# A nanobody against the Spo0A C-terminal domain

The starting design is a nanobody that meets its target through all three CDR loops. The target is a sporulation initiation factor Spo0A C-terminal domain-containing protein from an unclassified Anaerotruncus.

Target sequence: MTETPLQPIYSLKELLRILHISKAYDGYPLLVTAVELAMEDEDRLLRVTKLLYPEIARRHGTSTVCVQKNLRKVIAVCWEHDGKNRIQAISGLCYEQKPTPEIFIGILADYMEKIQRGGKSR

Starting nanobody: EVQLVESGGGLVQAGGSLGLSCSASGLTISNYFMGWYRQAPGKQREFVARIFLAGLIKYADTVKGRFTISRDNAKNTVYLQMNSLKPEDTAVYYCSSQRSDRVQYWGQGTLVTVSS

Predicted complex (target, then binder):
């Protein structure tokens, strides 16, 4: 049986679930905002301390130090729980070392952009 | 040693098309924001396009709709397809790689000349 060429559309929440990133972490809502902001303007990933963390901090009523700390924690937890293989599954690429926050957020934002643009993709 | 090598530059008629490529060695392009900048004589180097992986793509307003950036991971190569070329697109085009707002590696450049 050949299904109509519809592909499943993953929400950011589902992507984070696939990466085993728990909603219980303080960094979860910060990461959601980070990915959304990067999708709006990827220049934010080139200047995270000037263009990304301050906006996340403002939206969540916290400090940039807190944003940075909590994002690093969530990424570290993801990496410790087979993150290399999970990142390979969503990106098709093997990252030999834990990505920096800007690269990790970029991988997620890139995936979300592909889903949104490629609703027709094979 | 990291090297970015551009090719495909040349002379083209206004309204025409030209494809540039940038072959990378000594780095894996998926770890970088790969991009293109250009510099016309007497002008500052300006941003043209940038790509991370496949979904995060940005263009300068002056080229949007006319230029397409893409990449091929298997060849470790980035491309810039330039359509509807104008004389003001005349410049040396540079491949770039970066992880911050500072370009970390530059290519040597390839000259594109768009004539009347």
């Amino acid at each position: 049986m050949t299904e109509t060429p519809l592909q499943p559309i993953y929400s950011l929440k589902e992507l984070l679930r696939i990466l085993h990133i728990s909603k219980a972490y303080d960094g979860y809502p910060l990461l959601v905002t980070a990915v959304e902001l990067a999708m709006e303007d990827e220049d934010r990933l080139l200047r995270v301390t000037k263009l990304l963390y301050p906006e996340i901090a403002r939206r969540h009523g916290t400090s940039t130090v807190c944003v940075q700390k909590n994002l690093r924690k969530v990424i570290a937890v993801c990496w410790e729980h087979d993150g290399k293989n999970r990142i390979q599954a969503i990106s098709g690429l093997c990252y030999e070392q834990k990505p920096t926050p800007e690269i990790f957020i970029g991988i997620l934002a890139d995936y979300m952009e592909k889903i949104q643009r490629g609703g027709k993709s094979r | 040693e990291v090297q970015l090598v551009e090719s495909g530059g040349g002379l083209v008629q206004a309204g025409g098309s030209l494809g540039l490529s940038c072959s990378a060695s000594g780095l894996t392009i998926s770890n970088y924001f790969m991009g293109w900048y250009r510099q016309a004589p007497g002008k500052q180097r300006e941003f043209v396009a940038r790509i991370f992986l496949a979904g995060l793509i940005k263009y300068a307003d002056t080229v949007k709709g006319r230029f397409t950036i893409s990449r091929d991971n298997a060849k470790n190569t980035v491309y810039l397809q330039m359509n509807s070329l104008k004389p003001e697109d005349t410049a040396v085009y540079y491949c770039s790689s970066q992880r911050s707002d500072r370009v970390q590696y530059w290519g040597q450049g390839t000259l594109v000349t768009v004539s009347s």

Numbering runs sequentially along each chain, without an antibody scheme. All structures and binding outcomes here come from computation, not measurement.

CDR1 rests on target L93 and Y95, with its F33 against target L45 and L46. CDR2 covers the target helix bearing I103, G106, I107 and D110, while its R50 and K58 form salt bridges with target D43. CDR3 lies along target L46 and R47. Each round mutates the incumbent, the best nanobody so far.

## CDR1 and the neighbouring loops

Would you expect S30I to loosen the nanobody's hold? No, it is predicted to tighten it. Serine in this CDR1 position packs against target L93 and has a backbone hydrogen bond to Y95. Isoleucine keeps both and also packs against Y95, so the larger hydrophobic side chain probably suits this patch. Despite small contact losses elsewhere, S30I joins the incumbent.

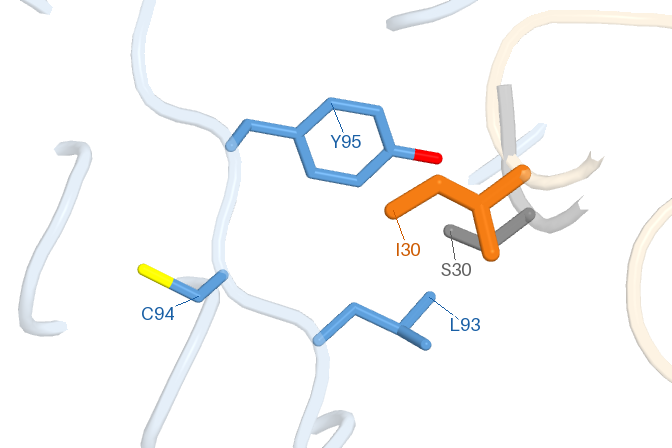
S30I beside target L93, C94 and Y95, with the old side chain gray, the new one orange and target residues blue. These views use one predicted model apiece and draw its polar contacts as dashes; a bond that most other predictions lack is treated as absent in the text.

Should a variant carrying I30S, Q98R and R99L bind worse than the incumbent? Yes, far worse by prediction. The complex has no reliable placement, so the new contacts cannot be read. Since the starting design tolerates serine at 30, suspicion falls on the two CDR3 mutations, near target L46.

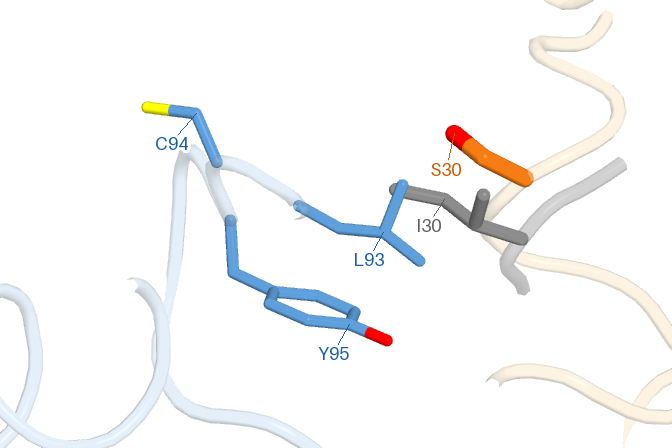
I30S beside target L93, C94 and Y95.

Is A54Q an upgrade? No, in the model it is more of a sidegrade, and alanine stays. This CDR2 residue hydrogen-bonds to target D110 through its backbone, which glutamine does too. The longer side chain adds no contact.

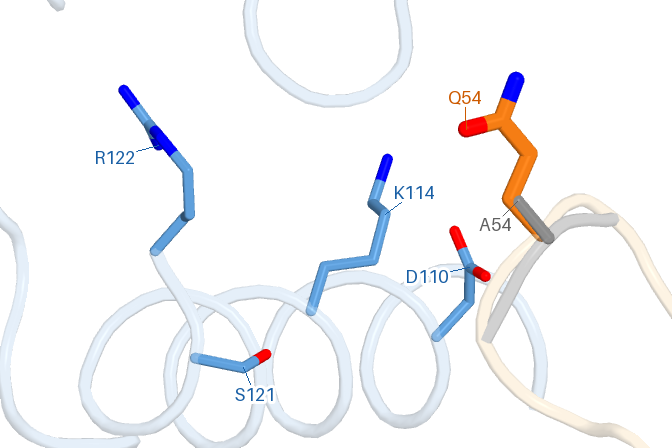
A54Q with target D110, K114, S121 and R122.

Would you expect N31T to weaken the hold? No, the predicted hold is about the same. Threonine keeps the CDR1 contact with target Y95 and also reaches I103, but the extra packing brings no clear benefit. N31 remains.

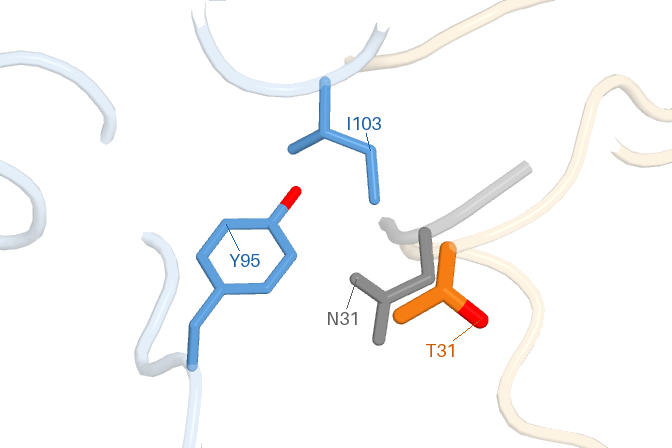
N31T with target Y95 and I103.

## The D110 helix and the base of CDR3

Should F52L, G55R and Q98K together make a worse binder? No, the variant is predicted to bind better, and it becomes the incumbent. In CDR2, arginine keeps glycine's backbone bond to target D110, adds a salt bridge to it, and packs against D110, E113 and K114. That acidic patch plausibly welcomes a positive charge, despite nearby K114.

Leucine at 52 only grazes target I103 and G106, where phenylalanine packs. Lysine at 98 lies on target L46 as glutamine does, and binder S100 gains a backbone bond to target E102. No single mutation can take the credit.

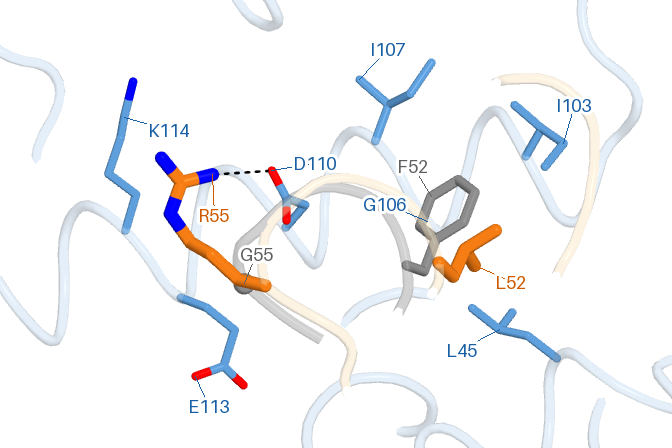
G55R and F52L with target L45, I103, G106, I107, D110, E113 and K114.

Is K98Y an upgrade? No, it is a predicted downgrade, and lysine stays. Tyrosine still rests on target L46, but binder S100 loses its hydrogen bonds to the backbone of target L45, L46 and V48. The ring may disturb how CDR3 sits, though the lost bonds need not be the cause.

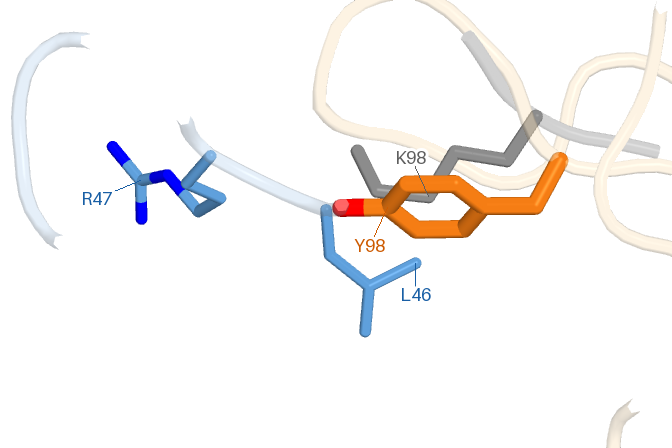
K98Y beside target L46 and R47.

Would you expect F33P, A54V and R55K to loosen the hold? Yes, the predicted loss is large, and the variant is dropped. No dependable complex emerges. Proline removes the ring covering target L45 and L46 and could distort the backbone, but the two mutations facing target D110 may also contribute.

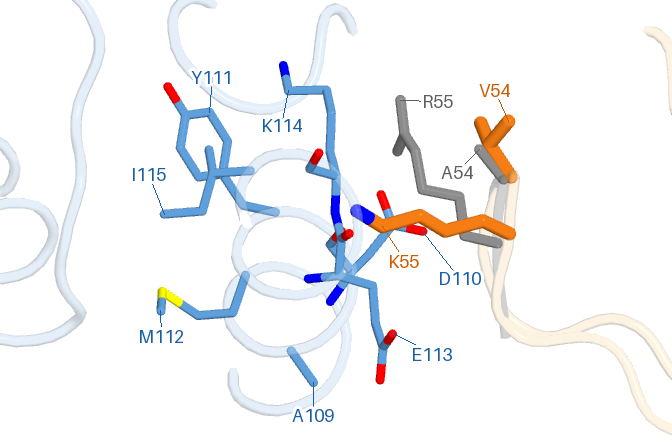
R55K and A54V with target residues A109 to I115, the variant overlaid on the incumbent's pose.

Should the R99F variant bind worse than the incumbent? Yes, it is predicted to bind far worse, so R99 stays. This CDR3 arginine merely brushes target L46, T100 and E102. Phenylalanine packs against target T100, while binder S100 again loses its bonds to the target backbone. Arginine may support the loop's shape or complement the charge of target E102, so a light contact can still matter.

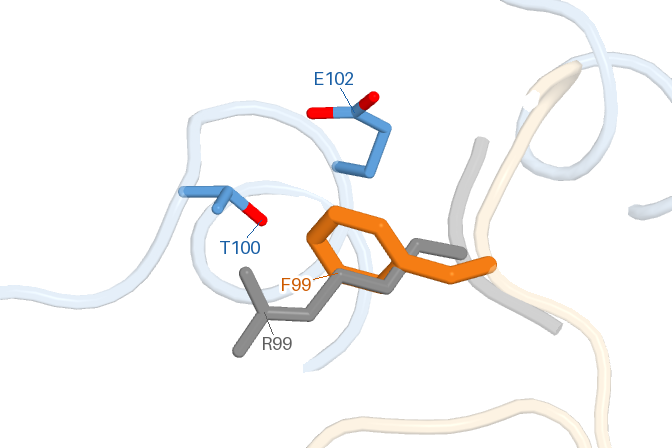
R99F with target T100 and E102.

Is the combination A54P, V103P and Q104P an upgrade? Yes, a predicted upgrade, and all three are carried forward. Proline at 54 gives up the backbone bond to target D110, while binder L52 now packs against target I103. Binder positions 103 and 104 make no lasting contact before or after. The contacts explain little here, though prolines may stiffen the loops in a favorable shape.

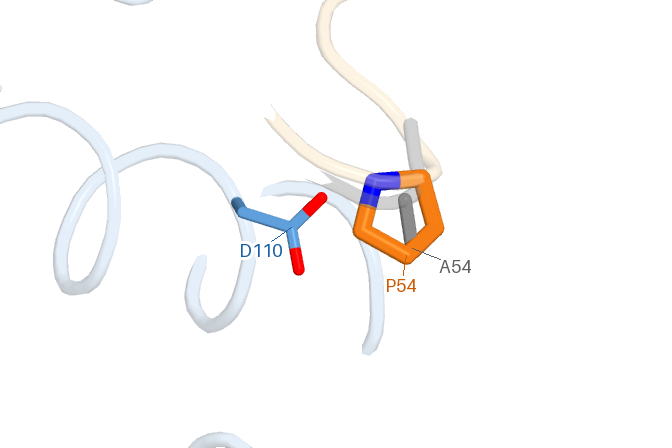
A54P beside target D110.

## The L46 to T49 stretch and the CDR2 face

Would you expect D101W to loosen the hold? Yes, it loosens in the prediction, and aspartate stays. D101 in CDR3 pairs backbone to backbone with target L46, packs against R47 and T49, and hydrogen-bonds to V48 and T49. Tryptophan only skims L46, and binder K98 and S100 lose contacts too. A small polar side chain seems to fit this stretch better than a bulky ring.

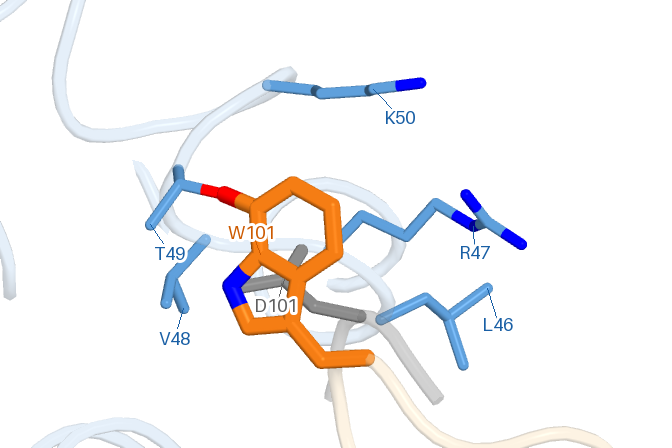
D101W with target L46, R47, V48, T49 and K50.

Should N31L, R55V and K98E give weaker binding than the incumbent? Yes, binding is predicted to weaken, and none is kept. Positions 31 and 98 still pack against target Y95 and L46 respectively. Valine preserves the packing at 55 but loses the salt bridge to target D110. Trading two positive charges for a neutral and a negative one may be costly against this largely acidic face.

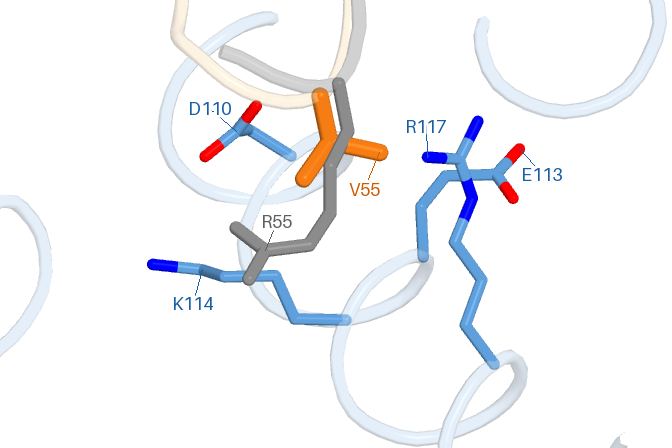
R55V with target D110, E113, K114 and R117.

Is the CDR2 set L53F, L56R and I57L an upgrade? No, it is a large predicted downgrade and is discarded. Phenylalanine trades packing on target D110 for I103, and arginine leaves G106 while forming salt bridges with E42 and E113. Position 57 loses its faint touch on target E42. Binder L52 slips off target I103, and binder R55 loses its backbone bond to D110. The new salt bridges apparently cannot repay a disturbed fit.

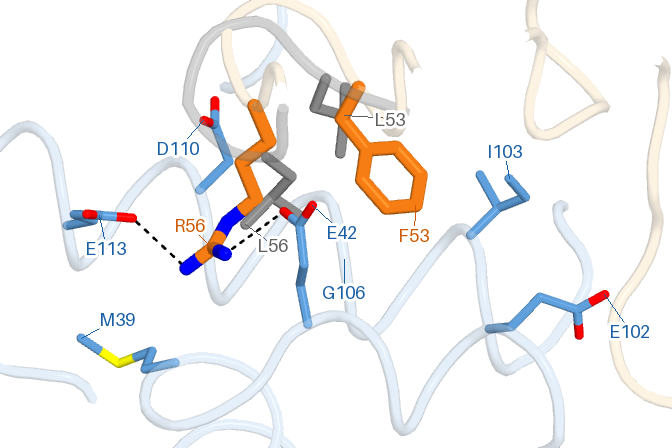
L56R and L53F with target M39, E42, E102, I103, G106, D110 and E113.

Would you expect F33G, R55N and S100T to loosen the hold? Yes, the modelled hold is far weaker, so the incumbent stands. Glycine abandons target L45, L46 and E102. Asparagine hydrogen-bonds to target D110 without a salt bridge, and threonine lacks serine's bonds to the target backbone from L45 to V48. The nanobody shifts, losing contacts with target Y95 and D43, and the blame cannot be divided.

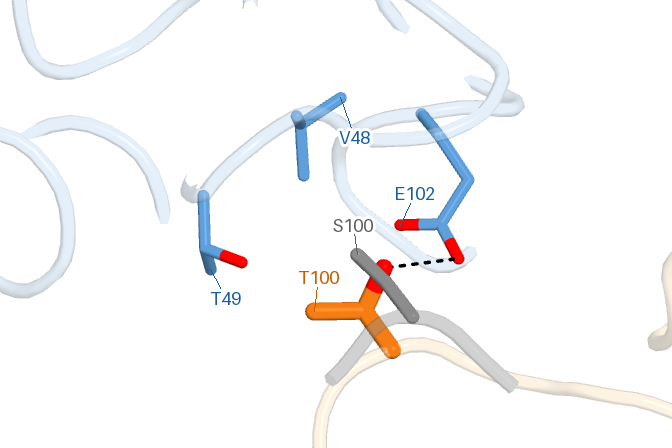
S100T with target V48, T49 and E102, the incumbent overlaid on the variant's pose.

Should S100A alone bind worse than the incumbent? No, it is predicted to bind about the same, and serine stays. Alanine keeps the packing on target V48 and E102 and the backbone bond to E102, but loses the hydroxyl's bonds to the target backbone. Those bonds therefore look dispensable. Their loss with K98Y and R99F is probably a symptom of some other disturbance.

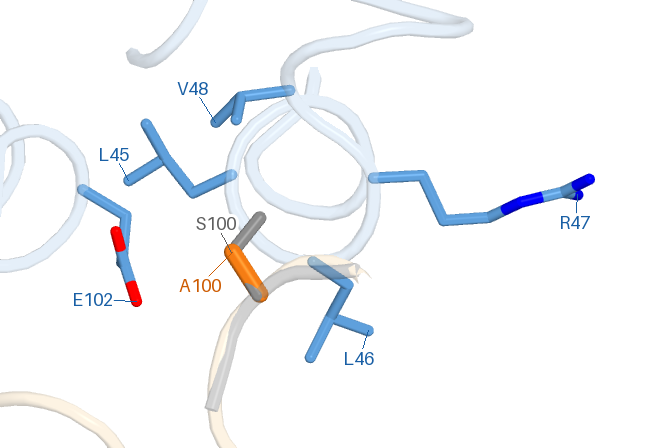
S100A with target L45, L46, R47, V48 and E102.

Is the combination P54A, R55G and K98F an upgrade? No, it is a computed downgrade and is set aside. Positions 54 and 98 show unchanged contacts. Glycine retains the backbone bond to target D110 but forfeits the salt bridge and the packing on D110, E113 and K114. That is the visible loss, although a ring at 98 also fares poorly in K98Y.

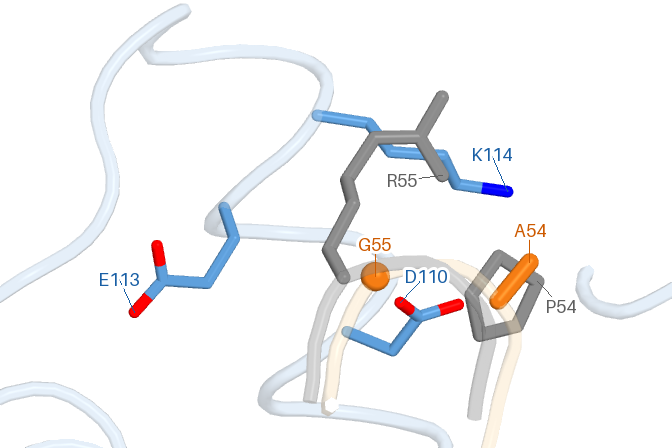
R55G and P54A with target D110, E113 and K114.

## Around target D43, L46 and T49

Would you expect R50L, L56I and D101R to loosen the hold? Yes, by a large predicted margin, and none is adopted. Leucine at 50 still packs against target L46 but cannot form the salt bridge to D43. Isoleucine trades target E42 and G106 for A109. Arginine at 101 touches target T49 without aspartate's hydrogen bonds. Weakening two polar anchors at once plausibly explains the drop.

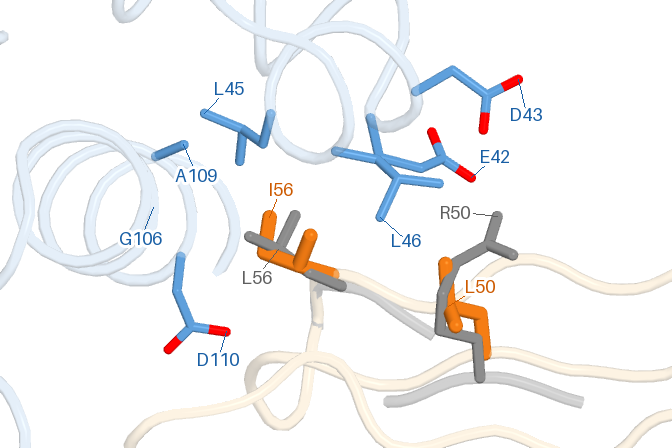
L56I and R50L with target E42, D43, L45, L46, G106, A109 and D110.

Should K98G, R102E and P104D in CDR3 make a worse binder? Yes, far worse in the prediction, so the incumbent stays. Glycine leaves target L46, the new glutamate just brushes target T49, and position 104 remains out of contact. Farther away, binder I30 loses contacts with target L93 and Y95, and binder R50 loses its salt bridge. Added flexibility and negative charge may unsettle the whole interface.

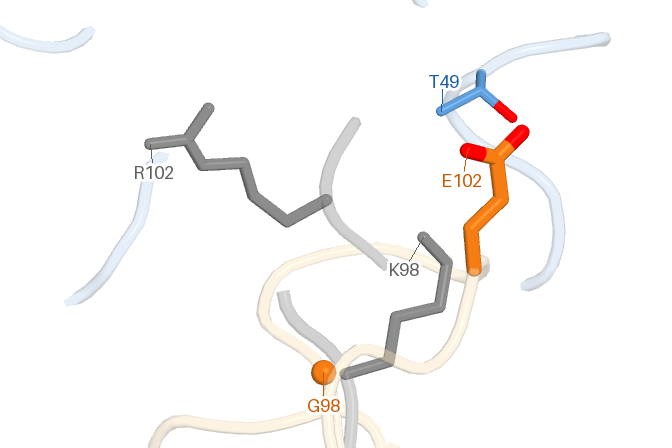
K98G and R102E near target T49, the incumbent overlaid on the variant's pose.

Is the set F33V, R50H and S100N an upgrade? No, it is a steep predicted downgrade and is not kept. Valine retains only target L46 from phenylalanine's contacts, and histidine loses the salt bridge to D43. Asparagine still bonds to target V48 and E102, but binder D101 loses its backbone pairing with target L46. Together, these changes probably undo the fit around that leucine.

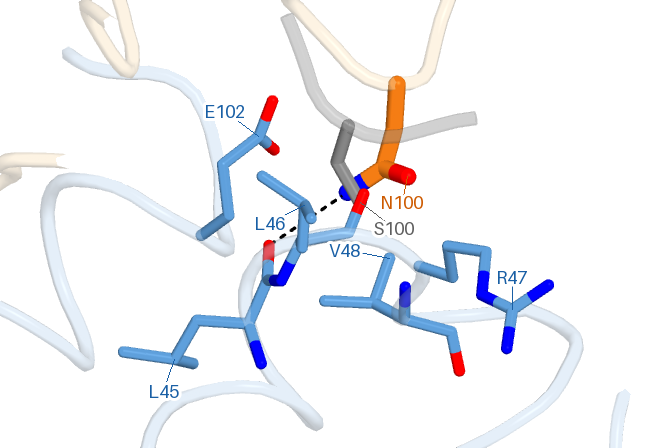
S100N with target L45, L46, R47, V48 and E102.

## What the target asks of a binder

The best design carries S30I, F52L, A54P, G55R, Q98K, V103P and Q104P. It is predicted to bind far better than the start, with a confidently modelled interface.

Final nanobody: EVQLVESGGGLVQAGGSLGLSCSASGLTIINYFMGWYRQAPGKQREFVARILLPRLIKYADTVKGRFTISRDNAKNTVYLQMNSLKPEDTAVYYCSSKRSDRPPYWGQGTLVTVSS

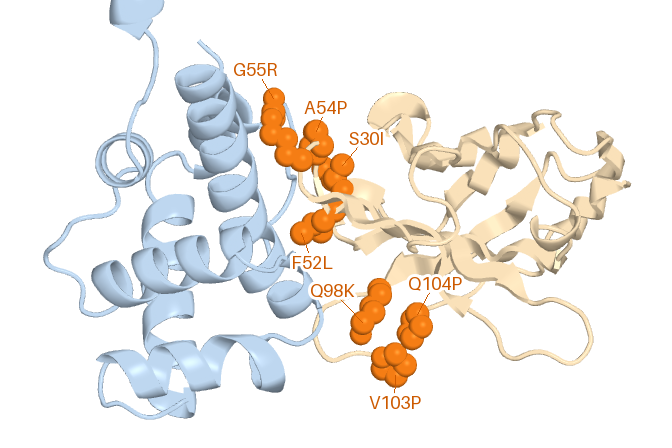
The whole final complex, with the target pale blue, the binder pale orange and side chains that differ from the start as orange spheres.

The predictions favor a hydrophobic side chain at binder position 30, against target L93 and Y95, and a small polar D101 along target L46 to T49. They also favor keeping K98 and R99 over aromatic replacements. Single mutations support each of these preferences. Position 100 accepts serine or alanine, and positions 31 and 54 tolerate some variation.

On evidence from combined mutations only, the predictions favor an aromatic F33 over target L45 and L46, arginines at 50 and 55 facing target D43 and D110, and leucines at 52, 53 and 56 along the target helix. Prolines at 54, 103 and 104 help as a set.

They disfavor bulky rings at 98, 99 and 101, and combinations that shrink F33, remove those arginines' salt bridges or make CDR3 more acidic. New contacts offer little predicted benefit when they displace the existing fit.